# A nanobody against an ester cyclase

The target was an ester cyclase from Anaerolineae: MSTEQNKAVVRRFIEQVLNTKDVALVDELMAPDYVNHLMPGGREGFKQFVTMMPSAFPDLKWDLNIEHLIAEGDYVVVRATMHVTNAGKEASGSGLGEYRVVNGKIAEDWPISIGAELMQQVGVALPG

The starting nanobody, numbered sequentially along its chain, was: EVQLVESGGGLVQAGGSLRLSCVASGITEPLLYMAWYRQPPGNERDWVATILKDVTNYADSVKGRFTVSRDNAKNTLYLQMNSLEPEDTATYYCWDYEFRIWGQGTLVTVSS

Predicted structure:
């Protein structure tokens, strides 16, 4: 896979899974042996996280706006601005996330560095 | 230092029940986002159940047989396991999402 194809996989993941909170594309975009370095459970643990958050925090919204993607070999680094709202509170910040892409699927995920801090600022205690 | 300690594992015959406990220490606020995982012999840790505030979710393989609950006054997470099957044999771990820590695990062996 080219570095441009790897960037495209990561862009789809952020825009069509993370930002939408829709797990329909998880099996397409994430490897069977996917590892998230902030939470256990692979693809299933990730699906559980994304589906339970709106149920537990009905006002919670998050959005990552990609500033740029840098790729080398199997790795893609994303600089993004993350915006979070919950229950009338708002927080935002910029940070880096990292992914390893193998055979067109995300195999490893180092979630955006500021995510946990922003969630806490809006009254939600979360990994990453 | 925040710590999680599981207990309640043991040997049980198929069809039996066990209740596991996970006691949190070193916390100043109740832990709202916790999970049970299990590791069958020779395998990786598999998700079992999660509780986030009052919302619960279960792996398909345990749905209807296992129930997760929490007692915030005791800082304890529970897993009630009913209708146990030999495939449920594993070391059971609790996980906390805020501090990103595991307990030491408690072994459950289900004999046929």
């Amino acid at each position: 896979m080219s570095t441009e194809q790897n960037k495209a996989v990561v862009r789809r993941f952020i825009e069509q899974v993370l930002n939408t909170k829709d797990v329909a594309l998880v099996d397409e975009l994430m490897a069977p042996d996917y590892v998230n370095h902030l939470m256990p459970g692979g693809r299933e643990g990730f699906k559980q996280f994304v589906t339970m958050m709106p149920s537990a925090f009905p006002d919670l919204k998050w959005d990552l706006n990609i500033e740029h993607l840098i790729a080398e070999g199997d790795y893609v680094v994303v600089r993004a601005t993350m915006h979070v709202t919950n229950a009338g509170k708002e927080a935002s910040g910029s940070g880096l996330g990292e992914y390893r892409v193998v055979n067109g699927k995300i195999a490893e995920d180092w979630p955006i560095s500021i995510g946990a801090e922003l969630m806490q600022q809006v009254g939600v205690a979360l990994p990453g | 230092e925040v710590q999680l300690v599981e207990s309640g594992g043991g040997l049980v015959q198929a069809g039996g029940s066990l209740r596991l406990s996970c006691v949190a220490s070193g916390i100043t606020e109740p832990l709202l986002y916790m999970a049970w995982y299990r590791q069958p012999p020779g395998n990786e840790r598999d998700w079992v159940a999660t509780i986030l505030k009052d919302v619960t979710n279960y792996a398909d393989s345990v749905k209807g047989r296992f129930t997760v609950s929490r007692d915030n006054a005791k800082n304890t997470l529970y897993l009630q396991m009913n209708s146990l099957e030999p495939e449920d044999t594993a070391t059971y771990y609790c996980w906390d999402y805020e501090f990103r820590i595991w307990g030491q695990g408690t072994l459950v062996t289900v004999s046929s």

All structures and changes in binding described here were computed predictions, not laboratory measurements.

## CDR2, CDR3 and the target's tail

The first candidate carried E98Q and F99H in CDR3, and its predicted effect on binding was essentially nil. E98 had only grazed the target's Q120 and A125, and Q98 lay just as loosely along the target's C-terminal tail, A125 to G128. Neither ring at position 99 found a steady partner. The starting design remained the incumbent, the best so far and the basis for the next candidate.

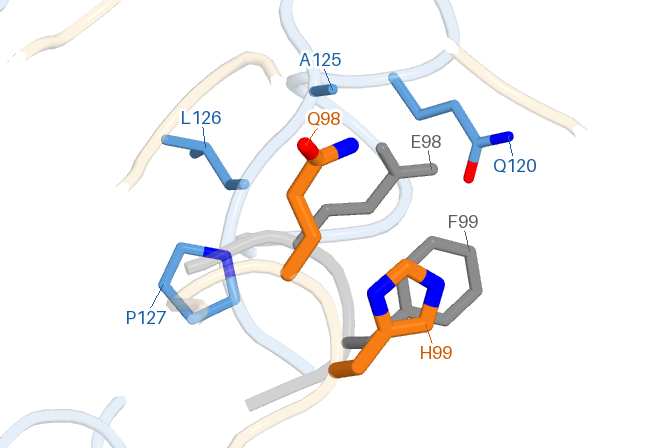
E98Q and F99H near target Q120, A125, L126 and P127, with old side chains in gray, new ones in orange and target residues in blue. Here and below, any dashes link polar atoms that lie close in one sampled model; some don't hold up in repeat predictions, and the text doesn't count them.

Our model estimated that L52V in CDR2, together with E98D, boosted binding. Valine kept leucine's contacts with target M52 and A56 but gave up M53 and F57. The shorter acid, D98, settled against target A125 and L126 and hydrogen-bonded to the L126 backbone, while the binder's F99 gained target P127. A firmer hold on the tail may have outweighed the packing lost elsewhere. This candidate became the incumbent.

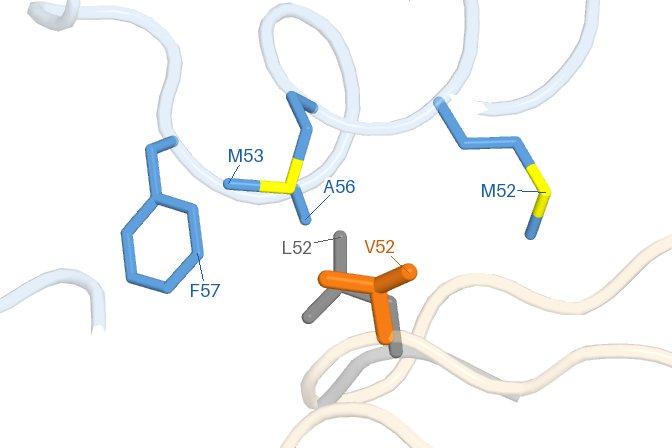
L52V among target M52, M53, A56 and F57.

With V52P and Y97H, binding dropped sharply, per the model. V52 had rested on target M52 and A56, and Y97 on target M39, but the candidate could not be placed reliably, so its contacts offered no explanation. Proline restricts the backbone and might have distorted CDR2. Neither replacement was kept.

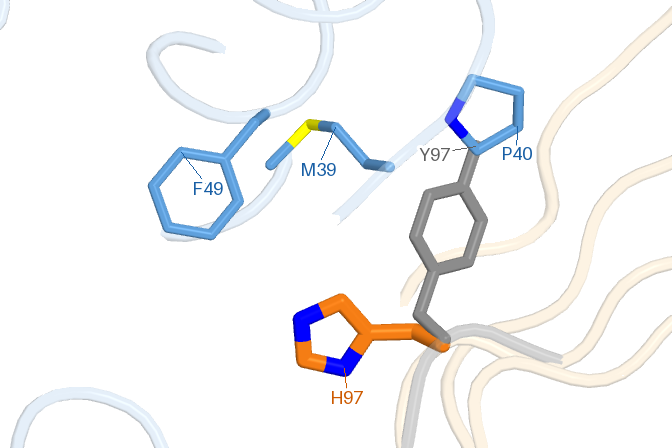
Y97H near target M39, P40 and F49, with the candidate laid onto the incumbent's pose.

## CDR3 and the target loop around P40

What W95F with F99Y did to predicted binding, relative to the incumbent, was reduce it. F95 still met target P40, though with a smaller ring than tryptophan's. F99 had lain against target P127 and G128, which tyrosine only brushed. Either less cover over P40 or a poorly accommodated hydroxyl at the tail could have been responsible, and the pair was set aside.

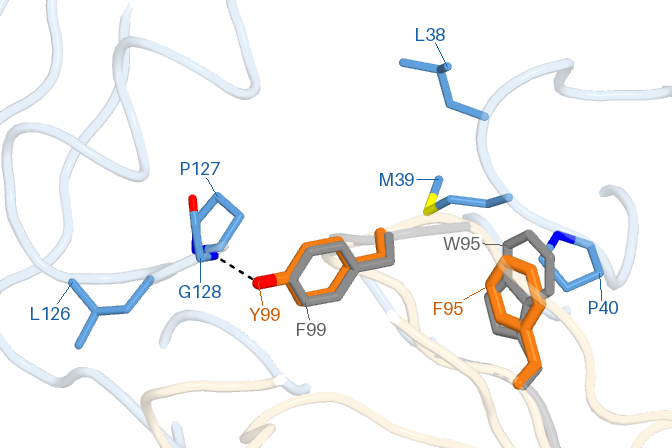
W95F and F99Y with target L38 to P40 and L126 to G128.

The model estimated that W95S with R100I diminished binding, so the incumbent stood. S95 still touched target P40, and I100 added target M39 to arginine's contact with L38. However, the binder's Y37 and K53 lost their hydrogen bonds to the target backbone at P40 and A56, respectively. New CDR1 contacts apparently did not compensate, and the bulky W95 may have helped seat the nanobody.

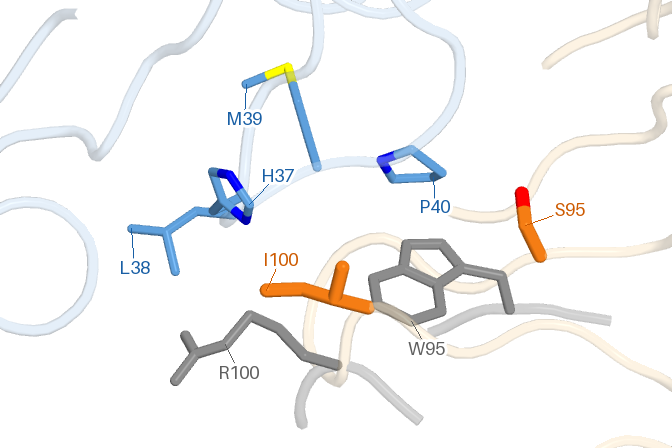
W95S and R100I beside target H37, L38, M39 and P40.

## The target's hydrophobic patch, F49 to F57

Y33E in CDR1 was tried with Y97W; modelled binding fell steeply, and both were discarded. Y33 had packed against target F49 and M53, whereas glutamate retained only M53. At position 97, contact moved from target M39 to F49. Putting a charge where an aromatic ring had covered nonpolar side chains was a likely cost, although the larger W97 could also have contributed.

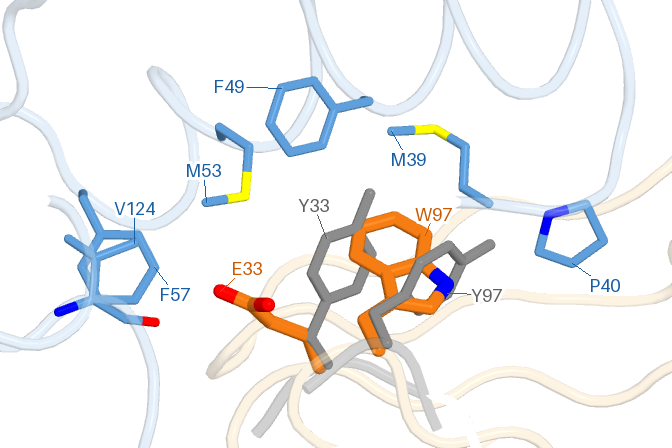
Y33E and Y97W near target M39, F49, M53 and F57.

The predicted effect of V52F with D98G was a large loss of binding. Phenylalanine reached target F49, M52 and M53 but left A56, and the binder's Y33 lost its own hold on F49 and M53, suggesting that the two rings competed for room. Glycine also gave up D98's packing and hydrogen bond at the target's tail. The incumbent stayed.

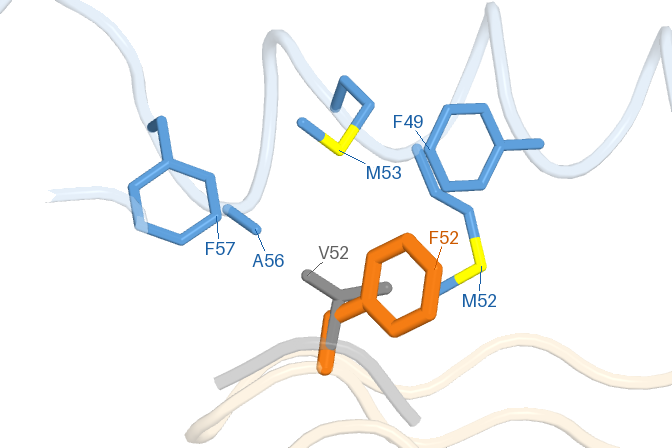
V52F among target F49, M52, M53, A56 and F57.

By the model's estimate, V52Y with D98N greatly diminished binding, and neither was carried forward. No dependable arrangement emerged to compare with V52 on the target's helix and D98 on its tail. Crowding by tyrosine and loss of aspartate's charge were both possible causes, but no contacts supported a choice between them.

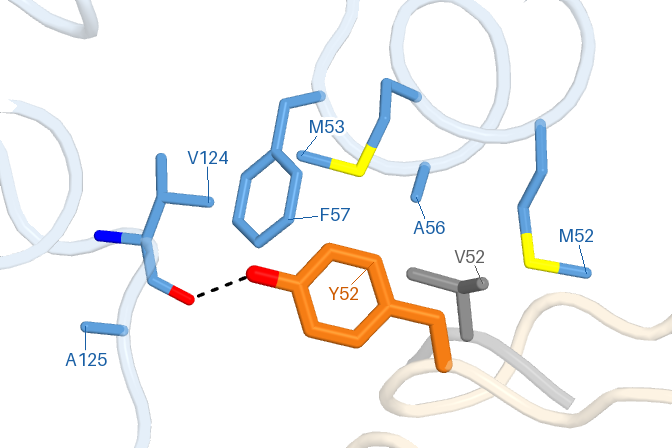
V52Y near target M52, M53, A56 and F57.

## The rim of the interface

When T56W in CDR2 was tried with R100V, predicted binding dropped far below the incumbent's, and the pair was rejected. Position 56 skimmed target M52 before and after, and valine, like arginine, touched target L38. The binder's F99 lost target P127, but so small a change did not explain so large a fall.

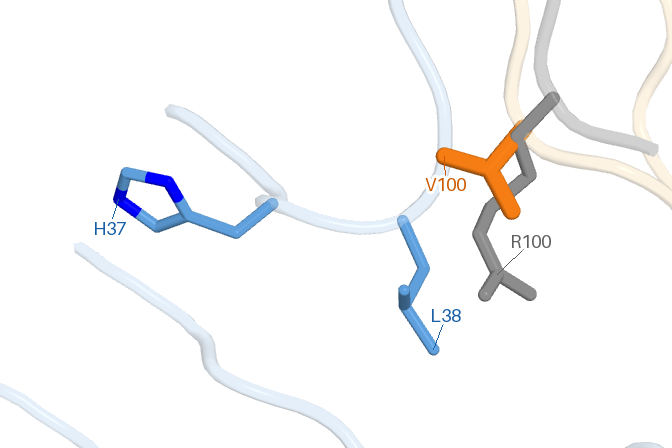
R100V beside target H37 and L38.

What E29V in CDR1 and F99K did together was reduce predicted binding, leaving the incumbent in place. Valine preserved glutamate's contact with target L126. Lysine, however, scarcely reached target P127 and G128, and the neighboring binder residue D98 stopped packing against L126. A flexible, charged chain was probably a poor substitute for a flat ring lying against proline.

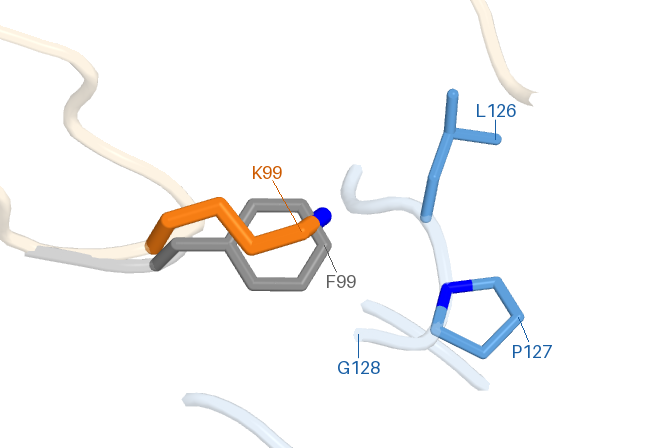
F99K beside target L126, P127 and G128.

## CDR1 and its surroundings

Our model estimated that L32M with Y97S did not appreciably change binding. L32 had lacked a steady partner, and methionine reached target F57 and V124. Serine lost tyrosine's contact with target M39, which the binder's W95 picked up, while F99 lost target P127. Gains and losses may have cancelled, and the ring at position 97 appeared dispensable. The incumbent was retained.

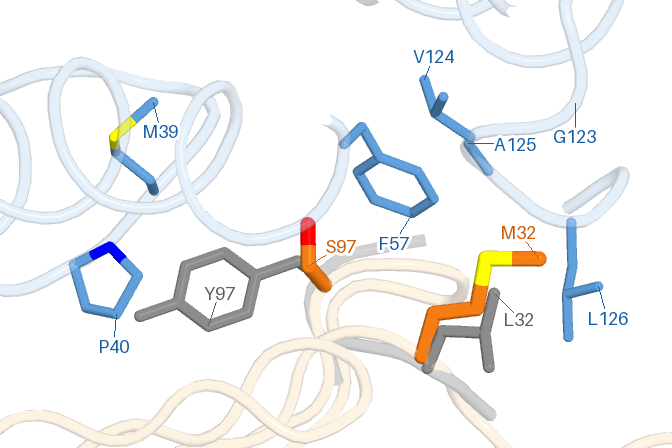
L32M and Y97S with target M39, P40, F57 and V124.

L31F was tried with F99L; binding declined, per the model, and neither was kept. L31 had brushed target L126, but phenylalanine there found no lasting contact. L99 lost target P127 and only grazed G128. Since leucine is also nonpolar, this suggested that shape mattered at position 99, although L31F could have shared the blame.

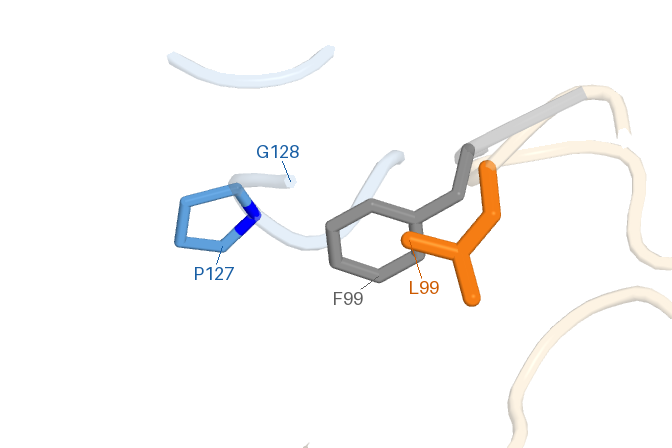
F99L beside target P127 and G128.

The pair L31I and Y33F did essentially nothing to predicted binding and was not adopted. Isoleucine sat more firmly on target L126 than leucine had, and F33 kept tyrosine's contacts with target F49 and M53, so the ring seemed to matter more than its hydroxyl. The binder's F99 again lost target P127, showing that this loss did not always come with a predicted penalty.

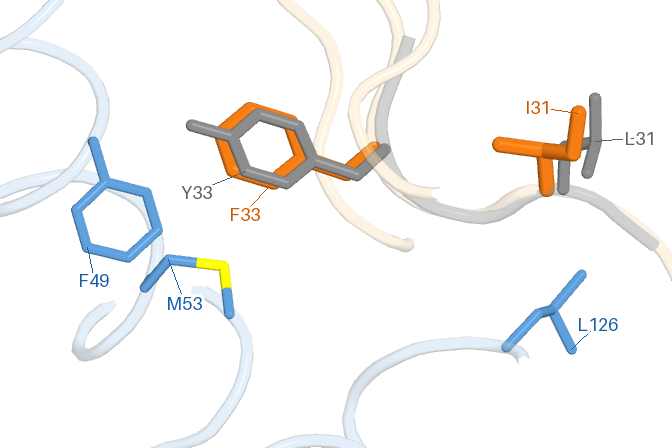
L31I and Y33F near target F49, M53 and L126.

## Between the target's helix and tail

The model estimated that K53R in CDR2, with Y97N, strengthened binding. Arginine kept lysine's packing on target A56 and F57 and its hydrogen bond to the A56 backbone. Asparagine merely brushed target M39, where tyrosine had packed. The gains lay elsewhere: the binder's L32 met target A125 and L126, and its Y33 hydrogen-bonded to the backbone of target F49. A smaller residue at 97 may have let CDR1 settle, though serine had not produced these contacts and neither replacement was tested alone. This candidate became the incumbent.

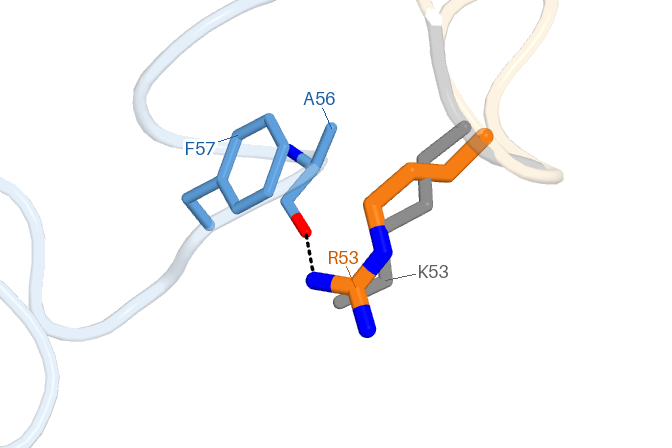
K53R beside target A56 and F57.

With R53G and D98L, modelled binding fell sharply, and the incumbent held. Glycine lost all of arginine's contacts with target A56 and F57. Leucine, whose side chain cannot hydrogen-bond, left target L126 and only skimmed Q120. Two separate anchors disappeared together, which plausibly explained the size of the loss.

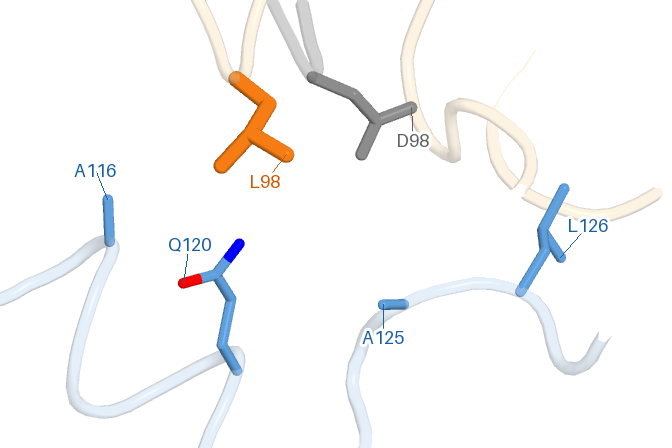
D98L near target A116, Q120, A125 and L126.

What P30I with L32I did to predicted binding was improve it, and both were kept. Position 30 stayed in glancing contact with target L126. I32 retained leucine's contacts with target A125 and L126 and added F57, while the binder's D98 gained packing on A125 and its F99 on L126. Isoleucine's branching may have suited the space between patch and tail, though removing proline could also have relaxed CDR1.

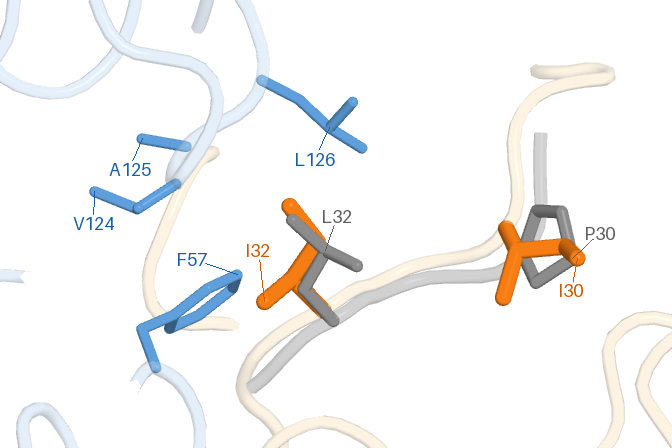
P30I and L32I near target F57, V124, A125 and L126.

## The whole interface

The best design overall carried P30I, L32I, L52V, K53R, Y97N and E98D. It had a confidently modelled interface and was predicted to bind far better than the starting nanobody.

Its sequence was: EVQLVESGGGLVQAGGSLRLSCVASGITEILIYMAWYRQPPGNERDWVATIVRDVTNYADSVKGRFTVSRDNAKNTLYLQMNSLEPEDTATYYCWDNDFRIWGQGTLVTVSS

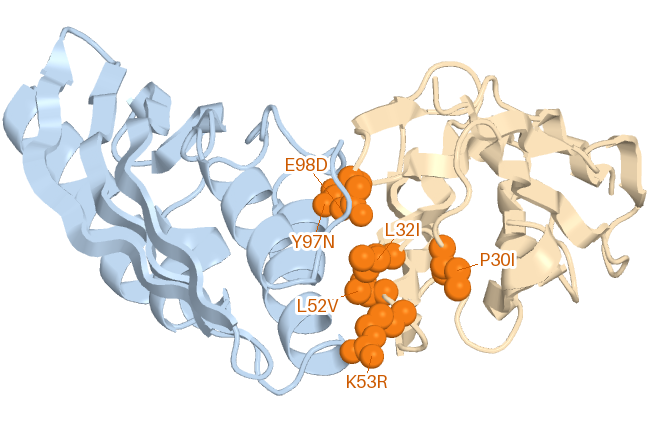
The final complex, with the target in pale blue, the binder in pale orange and side chains that differ from the start as orange spheres.

Because replacements came in pairs, preferences at single positions remained inferences. On the target's F49 to F57 patch, the predictions favored an aromatic ring at binder position 33, a compact valine at 52, and a long basic residue at 53 that reached the A56 backbone. Along the target's tail, they favored aspartate at binder position 98, bonded to the L126 backbone, phenylalanine at 99 against P127 and G128, and isoleucine at 32 bridging to F57. The target's L38 to G41 loop was best served by keeping the binder's aromatic Y37, W95 and W102 around P40 and its R100 on L38. Binder position 97 could be small and polar.

The predictions disfavored candidates with an acid at binder position 33, proline or an aromatic ring at 52, glycine at 53, a smaller residue at 95, or a branched nonpolar residue at 100. Once D98 and F99 had engaged the tail, every candidate that replaced either was predicted to bind less well.